# Supplementary note: single-residue changes in a helical minibinder against a Calx-beta domain

The target is the Calx-beta domain-containing protein from Pedobacter.

Target sequence: MLVAVVMFTSCGKDKDGPDQSSSYPKEVSIEYRVTTTSGLAKINVSYTNETGGHTVLSDSTIPFTKKFKRTVNMGDGANIGVTSYTAGTVKVEILVDDKVVKSEVFSGNEIISGSVTFPFI

Starting binder sequence: MFEEVKKYIEELLKPVKDKELRRQLRRMARKIAKSILEAAEEVKKDGKLYKFKMMLLKAFLQDVEEMANQ

Predicted starting complex, target first:
Amino acid sequence: MLVAVVMFTSCGKDKDGPDQSSSYPKEVSIEYRVTTTSGLAKINVSYTNETGGHTVLSDSTIPFTKKFKRTVNMGDGANIGVTSYTAGTVKVEILVDDKVVKSEVFSGNEIISGSVTFPFI
Amino acid sequence: MFEEVKKYIEELLKPVKDKELRRQLRRMARKIAKSILEAAEEVKKDGKLYKFKMMLLKAFLQDVEEMANQ
Repeated sequence: MLVAVVMFTSCGKDKDGPDQSSSYPKEVSIEYRVTTTSGLAKINVSYTNETGGHTVLSDSTIPFTKKFKRTVNMGDGANIGVTSYTAGTVKVEILVDDKVVKSEVFSGNEIISGSVTFPFI
Repeated sequence: MFEEVKKYIEELLKPVKDKELRRQLRRMARKIAKSILEAAEEVKKDGKLYKFKMMLLKAFLQDVEEMANQ
């Protein structure tokens, strides 16, 4: 009766169906965060920037944060990598539209090395 | 070097069964790997630069491997 019609045609995953699933290209806000629990003062950072290229920063101060808007297409990604030649523990996060989408902790006794990647697919 | 990285990315992505997903991850991984290599050219060049570049690339490729095995 009327329940079946309402449920399947309008409640759907969105207001008009495929609009949300076909949302590329889209503008997103990307934020990278690097923090530490070991008191590490500096770390080398490499991240996907506003143009889809990489910005590489030597001896960046922790906490590190970088936030920007980018228009992304399907098959783009956001990547942040860190390295340190000093022991410690760091947390590296990617936020998209103010929500944490990737978060990892990297530790090392001599060297810290790690990368976090979020695919736009 | 980038040609070798592209071949390695192909190997890392073999476990991805979904053909469209594998294609999109390949596209992303190639772009990011190339971007990392190009950006390393823009920093101070010495033995430390080479080591830094290789560590960043290696860490990223480990990320790709993890994504492929989810």

No experiment has tested any effect described here; structures and outcomes alike are model-based predictions.

## Glutamate 20 to tryptophan

Variant glutamate 20 to tryptophan is annotated as affinity-preserving, a prediction that leaves the starting design as the current lead. Residue 20 sits on the binder's helix 2, where Glu20 makes only slight contact with the target's Met74. Trp20 lies against Met74 and Ile121, but the side chain of the binder's Gln24 loses its hydrogen bond to the backbone of the target's Gly75. The added aromatic contact and the lost polar one may roughly cancel.

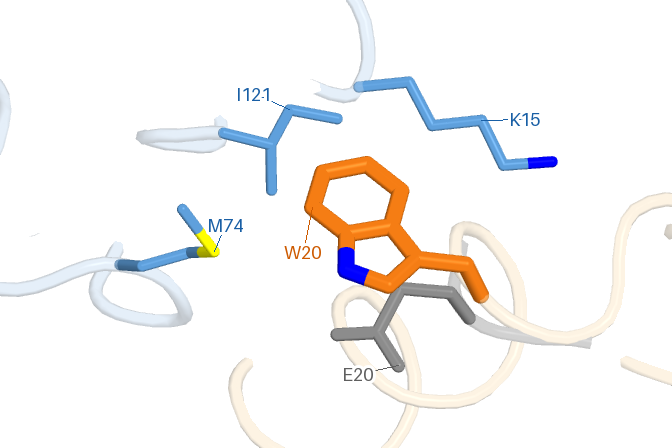
Close-up of glutamate 20 to tryptophan, with the old side chain in gray, the new one in orange and target residues Lys15, Met74 and Ile121 in blue. The close-ups each come from a single predicted structure, whose polar contacts are dashed; the text goes by what most predictions agree on, which may be fewer bonds.

## Methionine 28 to tyrosine

The binder with methionine 28 to tyrosine should bind the target far less avidly than the current lead, according to the model, and the change is dropped. Met28, on helix 2, lies against the target's Asp76, Gly77, Thr117 and Pro119, while its backbone hydrogen-bonds with that of Gly75. No reliable placement is predicted for the Tyr28 variant, so its contacts cannot be read. A plausible reason is that the larger, more rigid ring does not fit where flexible methionine does.

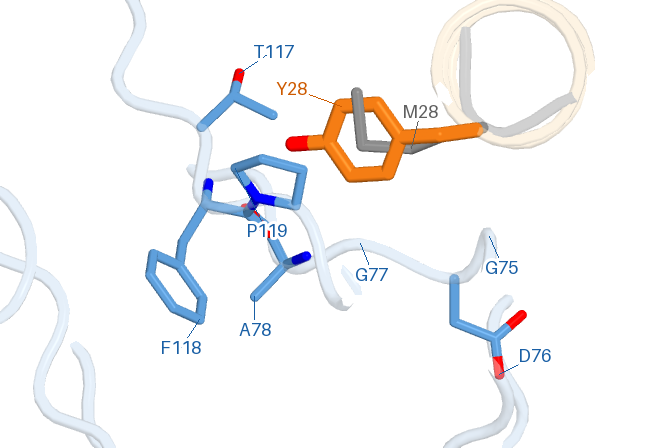
Close-up of methionine 28 to tyrosine, laid onto the earlier design's pose, with target residues Gly75, Asp76, Gly77, Thr117 and Pro119.

## Isoleucine 36 to phenylalanine

Binding is evaluated computationally for isoleucine 36 to phenylalanine, which is predicted to hurt binding badly; Ile36 stays. This helix 2 residue rests against the target's His54, and Phe36 does the same. What disappears is the neighboring contact between the binder's Ser35 and His54. The bulkier ring perhaps crowds that neighbor, though the lost contact alone hardly accounts for so large a drop.

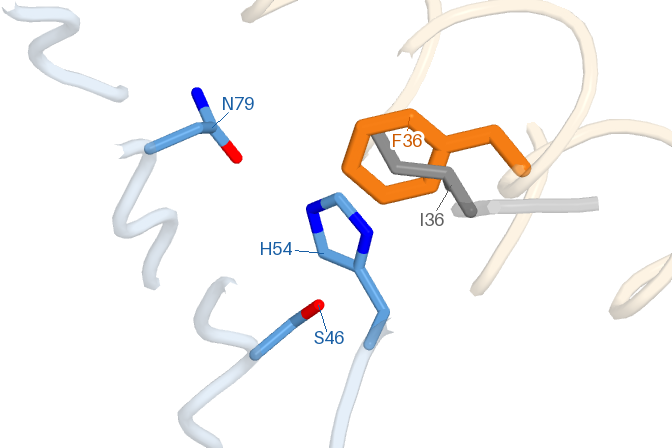
Close-up of isoleucine 36 to phenylalanine, with target residues Ser46, His54 and Asn79.

## Methionine 67 to lysine

The predicted outcome of methionine 67 to lysine for engagement of the target is a large loss, and the current lead is unchanged. Met67, on helix 3, covers the target's Thr117 and Pro119. Lys67 gives up both contacts and forms a salt bridge with Glu104 instead. Elsewhere, Gln24 loses its hydrogen bond to the backbone of Gly75, and the binder's Asp63 loses its contact with Val116. The new charge pair probably does not repay the lost nonpolar cover.

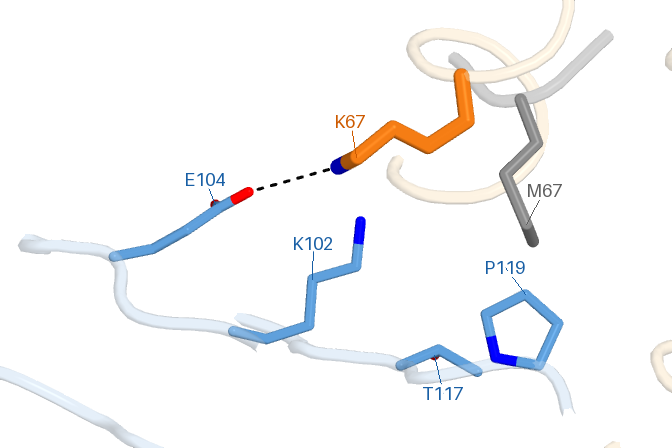
Close-up of methionine 67 to lysine, with target residues Lys102, Glu104, Thr117 and Pro119.

## Lysine 31 to alanine

If the binder is given lysine 31 to alanine, it will likely bind the target worse, by a plain margin, so the lysine is kept. On helix 2, Lys31 forms a salt bridge with the target's Asp76. Ala31 has no lasting contact with the target at all. The simplest inference is that Asp76 is left without its opposite charge.

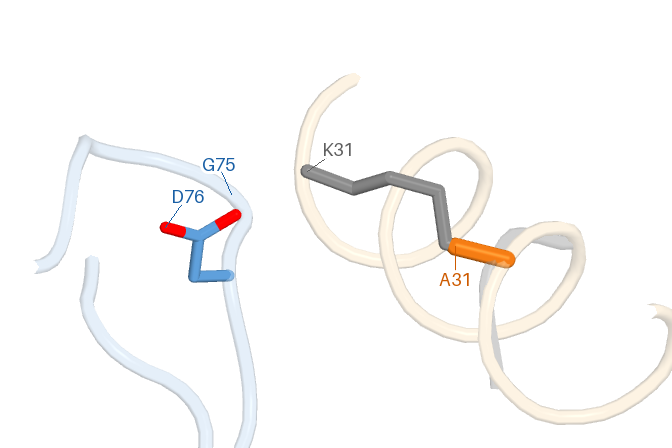
Close-up of lysine 31 to alanine, with target residues Gly75 and Asp76.

## Phenylalanine 60 to leucine

Variant phenylalanine 60 to leucine is annotated as affinity-lowering, a predicted plain loss, and is not carried forward. Phe60, on helix 3, sits against the target's Thr117. Leu60 only grazes Asn79, Ser115 and Thr117. Two neighboring contacts also go: the binder's Met55 with Tyr85, and Asp63 with Ser115. Leucine is smaller and lacks the aromatic ring, which may leave this part of the interface less well filled.

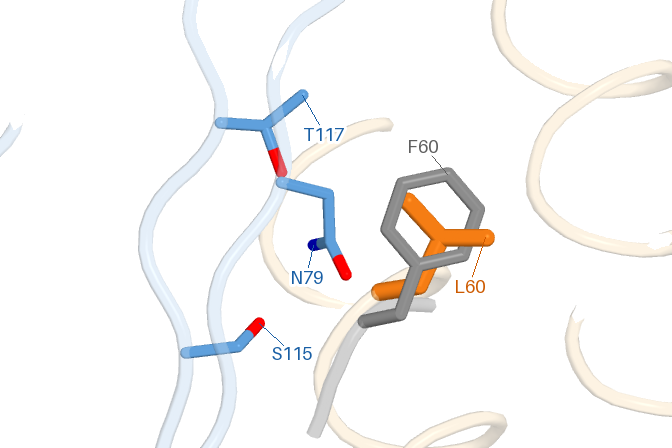
Close-up of phenylalanine 60 to leucine, with target residues Asn79, Ser115 and Thr117.

## Isoleucine 32 to alanine

The binder with isoleucine 32 to alanine should bind the target far less avidly than the current lead, by the model's estimate; the isoleucine remains. Ile32, on helix 2, lies against the target's Gly77 and Asn79. Ala32 loses both and has only a faint contact with His54. The binder's Phe60 now reaches Asn79, but Met28 no longer touches Pro119. The shorter side chain probably leaves a gap that the shift of Phe60 does not make good.

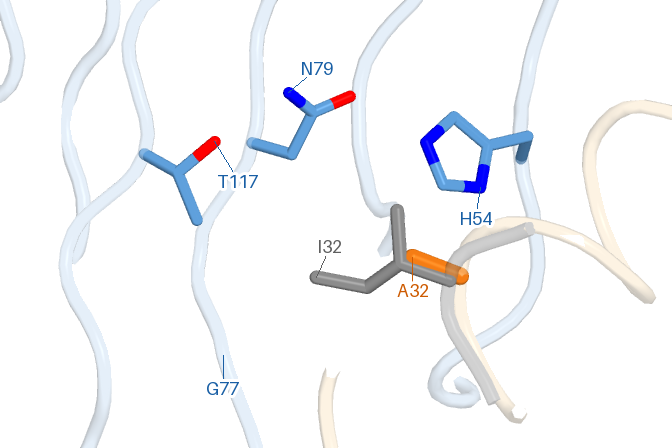
Close-up of isoleucine 32 to alanine, with target residues His54, Gly77, Asn79 and Thr117.

## Alanine 59 to glycine

Binding is evaluated computationally for alanine 59 to glycine, which is predicted to help binding by a plain margin. The change is kept, and the current lead now carries Gly59. Ala59, on helix 3, rests against the target's Gly114, whereas Gly59 has only a light touch on Ser115. Met55 also loses its contact with Tyr85. The listed contacts only shrink, so they do not explain the gain; removing a methyl group may ease a tight spot, but that is a guess.

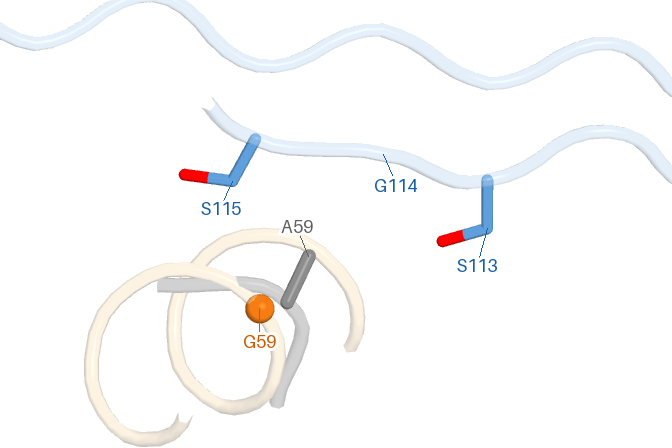
Close-up of alanine 59 to glycine, with target residues Ser113, Gly114 and Ser115.

## Arginine 27 to phenylalanine

The predicted outcome of arginine 27 to phenylalanine for engagement of the target is a large loss, and the lead with Gly59 stands. On helix 2, the Arg27 side chain hydrogen-bonds to the backbone of the target's Met74. Phe27 lies against Gly75 instead, and Gln24 loses its own hydrogen bond to the Gly75 backbone. Phenylalanine cannot replace a side-chain hydrogen bond, which probably contributes to the drop.

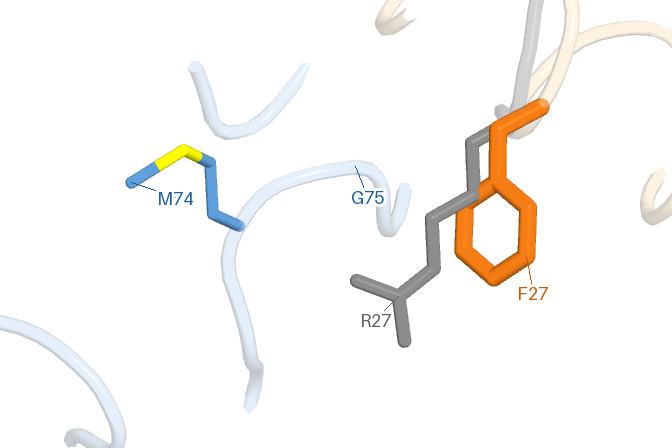
Close-up of arginine 27 to phenylalanine, with target residues Met74 and Gly75.

## Isoleucine 32 to tyrosine

If the binder is given isoleucine 32 to tyrosine, it will likely bind the target much worse, so Ile32 is retained again. In the current lead this residue still lies against the target's Gly77 and Asn79. The Tyr32 variant has no reliable predicted placement, and no contacts can be credited to it. Alanine also fares far worse here, so size may matter in both directions: one side chain too small, the other too large.

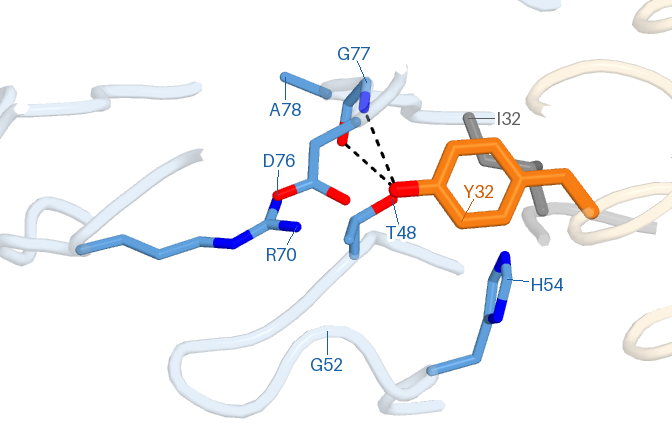
Close-up of isoleucine 32 to tyrosine, with target residues His54, Asp76, Gly77 and Ala78.

## Lysine 53 to glutamine

Variant lysine 53 to glutamine is annotated as affinity-enhancing, a predicted plain gain. The current lead now carries Gln53 alongside Gly59. Lys53, on helix 3, lies against the target's Val56. Gln53 keeps that contact and adds a hydrogen bond to Ser46. Around it, the binder's Arg27 gains contact with Gly75, Ala39 with His54 and Leu49 with Ser58, while Leu56 gives up Ser46 and Val82. The new hydrogen bond, made by a neutral polar side chain, is a likely contributor.

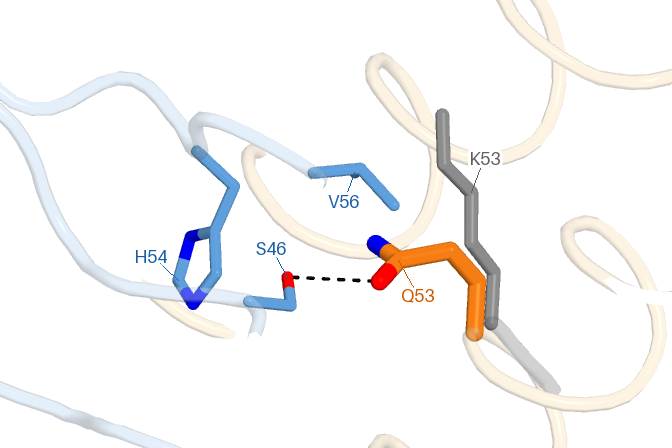
Close-up of lysine 53 to glutamine, with target residues Ser46, His54 and Val56.

## Glutamine 24 to isoleucine

The binder with glutamine 24 to isoleucine should bind the target about as avidly as the current lead, the model suggests, so the lead keeps Gln24. This helix 2 side chain touches the target's Met74 and hydrogen-bonds to the backbone of Gly75. Ile24 forfeits the hydrogen bond but covers Met74 and Ile121. The binder's Leu21 also gains Ile121, and Met28 gains Gly75. Extra nonpolar contact plausibly offsets the lost hydrogen bond.

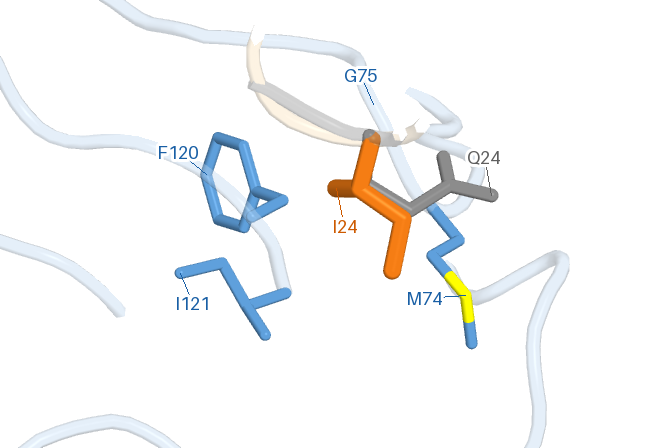
Close-up of glutamine 24 to isoleucine, with target residues Met74, Gly75, Phe120 and Ile121.

## Alanine 39 to serine

Binding is evaluated computationally for alanine 39 to serine, which is predicted neither to help nor to hurt binding noticeably; alanine stays. On helix 2, Ala39 sits against the target's His54. Ser39 makes only weak contact with His54 and Val56, and forms no hydrogen bond with the target. The two side chains are close in size, which may be why so little changes.

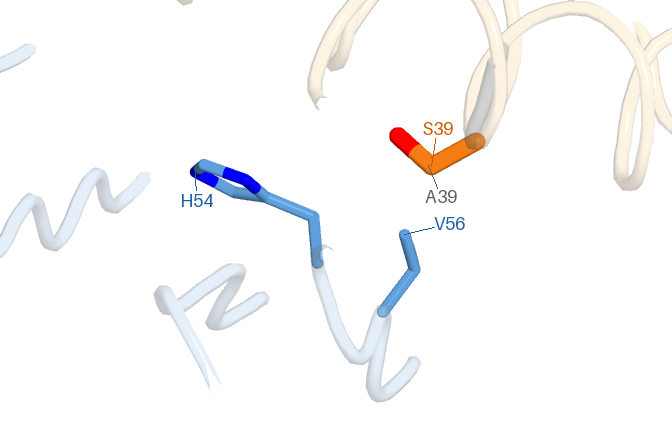
Close-up of alanine 39 to serine, with target residues His54 and Val56.

## Aspartate 63 to glutamate

The predicted outcome of aspartate 63 to glutamate for engagement of the target is essentially no change, and Asp63 is kept. On helix 3, Asp63 hydrogen-bonds to the target's Ser115 and Thr117, though it lies near the like-charged Glu104. Glu63 keeps both hydrogen bonds, adds one to the backbone of Thr117 and reaches Val116. Leu56 gains Ser115, but Met67 loses Pro119. Both acids can accept hydrogen bonds, which fits the even result.

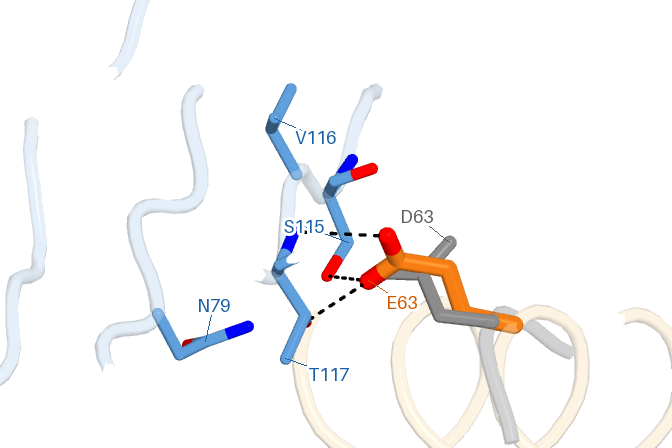
Close-up of aspartate 63 to glutamate, with target residues Asn79, Ser115, Val116 and Thr117.

## Leucine 56 to tyrosine

If the binder is given leucine 56 to tyrosine, it will likely bind the target worse, by a plain margin, and the change is set aside. Leu56, on helix 3, lies against the target's Gly81. Tyr56 touches many more residues, including Ser46, His54, Asn79 and Ser115, and gains hydrogen bonds to His54, Asn79 and the backbone of Ser46. Meanwhile, the binder's Leu49 loses Val56 and Phe52 loses Gly81. The contact list does not explain the loss, though the larger ring may disturb its neighbors.

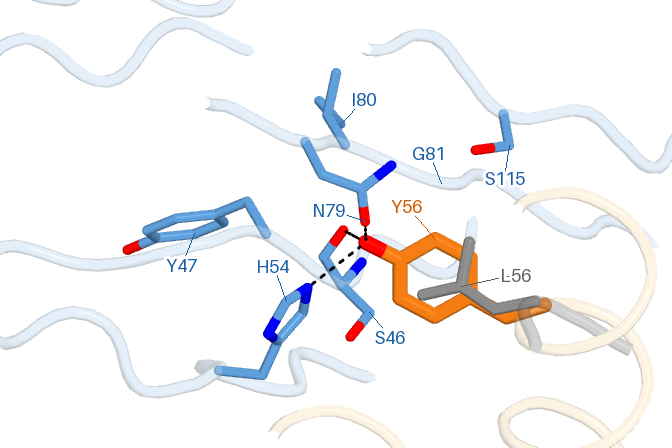
Close-up of leucine 56 to tyrosine, with target residues Ser46, His54, Asn79, Gly81 and Ser115.

## Leucine 21 to alanine

Variant leucine 21 to alanine is annotated as affinity-preserving, again a prediction, and the current lead is unaltered. Leu21, on helix 2, only brushes the target's Ile121, and Ala21 has no lasting contact. With so little contact to lose, a near-even result is unsurprising.

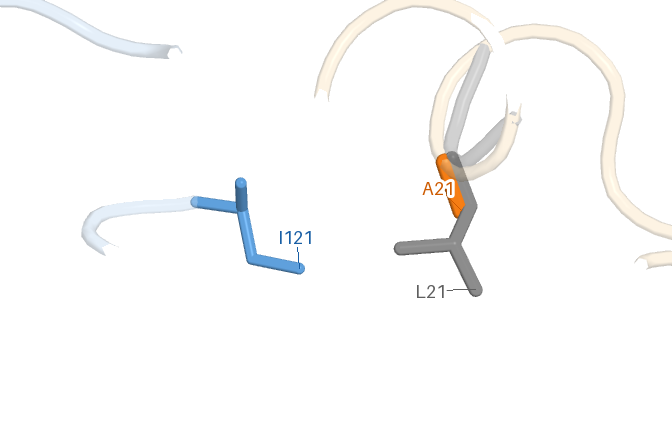
Close-up of leucine 21 to alanine, with target residue Ile121.

## Aspartate 46 to asparagine

The binder with aspartate 46 to asparagine should bind the target about as avidly as the current lead, by prediction, and aspartate is retained. Residue 46 of the binder is in a loop, and neither side chain has a lasting contact with the target. Removing a negative charge here appears to matter little, probably because the position lies outside the interface.

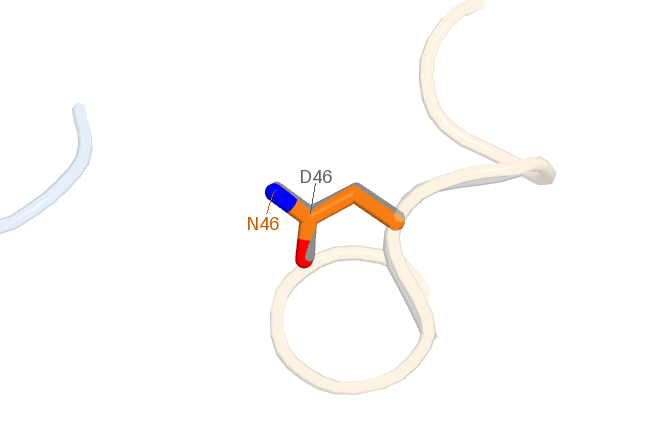
Close-up of aspartate 46 to asparagine, with no target residue close enough to be drawn.

## Leucine 49 to lysine

Binding is evaluated computationally for leucine 49 to lysine, which is predicted neither to help nor to hurt binding appreciably; Leu49 stays. At this helix 3 position, leucine touches the target's Val56 and Ser58. Lys49 keeps Val56 and loses Ser58. The retained contact may come from the nonpolar part of lysine's long side chain.

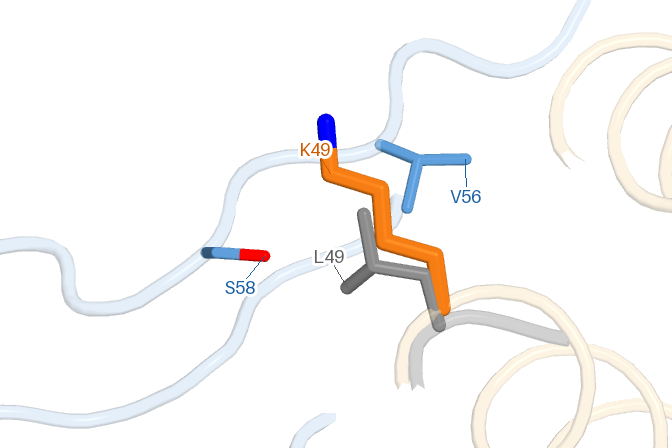
Close-up of leucine 49 to lysine, with target residues Val56 and Ser58.

## The final design

The best design overall is the starting binder with two changes, alanine 59 to glycine and lysine 53 to glutamine. It is predicted to bind far better than the start.

Final binder sequence: MFEEVKKYIEELLKPVKDKELRRQLRRMARKIAKSILEAAEEVKKDGKLYKFQMMLLKGFLQDVEEMANQ

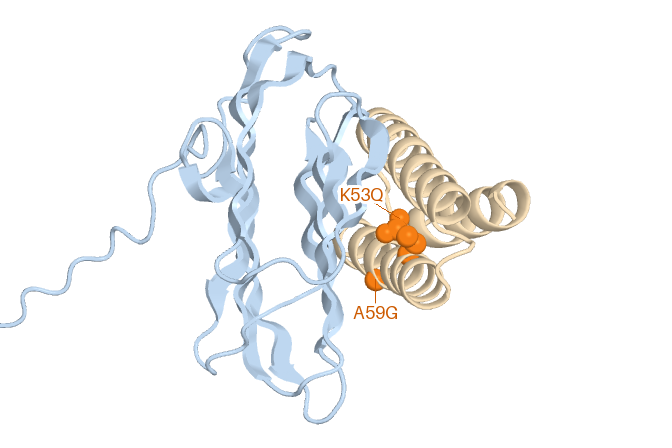
The whole final complex, with the target in pale blue, the binder in pale orange and the side chains that differ from the start as orange spheres.

## What this target wants from a binder

The predictions favor a two-helix surface that is mostly nonpolar, with a few well-placed polar groups. On helix 2, position 32 favors isoleucine against the target's Gly77 and Asn79: both alanine and tyrosine are far worse. Methionine at 28 and isoleucine at 36 also look important, although each was compared with only one larger aromatic residue. It is safest to avoid tyrosine at 28 and phenylalanine at 36.

Charge helps where it has a partner. Lysine at 31 suits Asp76, and arginine at 27 is favored over phenylalanine near Met74 and Gly75. Yet a salt bridge is not enough by itself: lysine at 67 pairs with Glu104 and still fares far worse than methionine, which covers Thr117 and Pro119.

On helix 3, phenylalanine is favored over leucine at 60, and leucine over tyrosine at 56, even though tyrosine makes more contacts. Glutamine at 53 is favored over lysine and can hydrogen-bond to Ser46. Glycine is favored over alanine at 59, for reasons the contacts leave open. At 63, either acid serves, with hydrogen bonds to Ser115 and Thr117.

Positions 20, 21, 24, 39, 46 and 49 tolerate the single changes tried, so they offer room for other design needs. Ser35 and Phe52 make many predicted contacts but were never varied, so their importance remains open.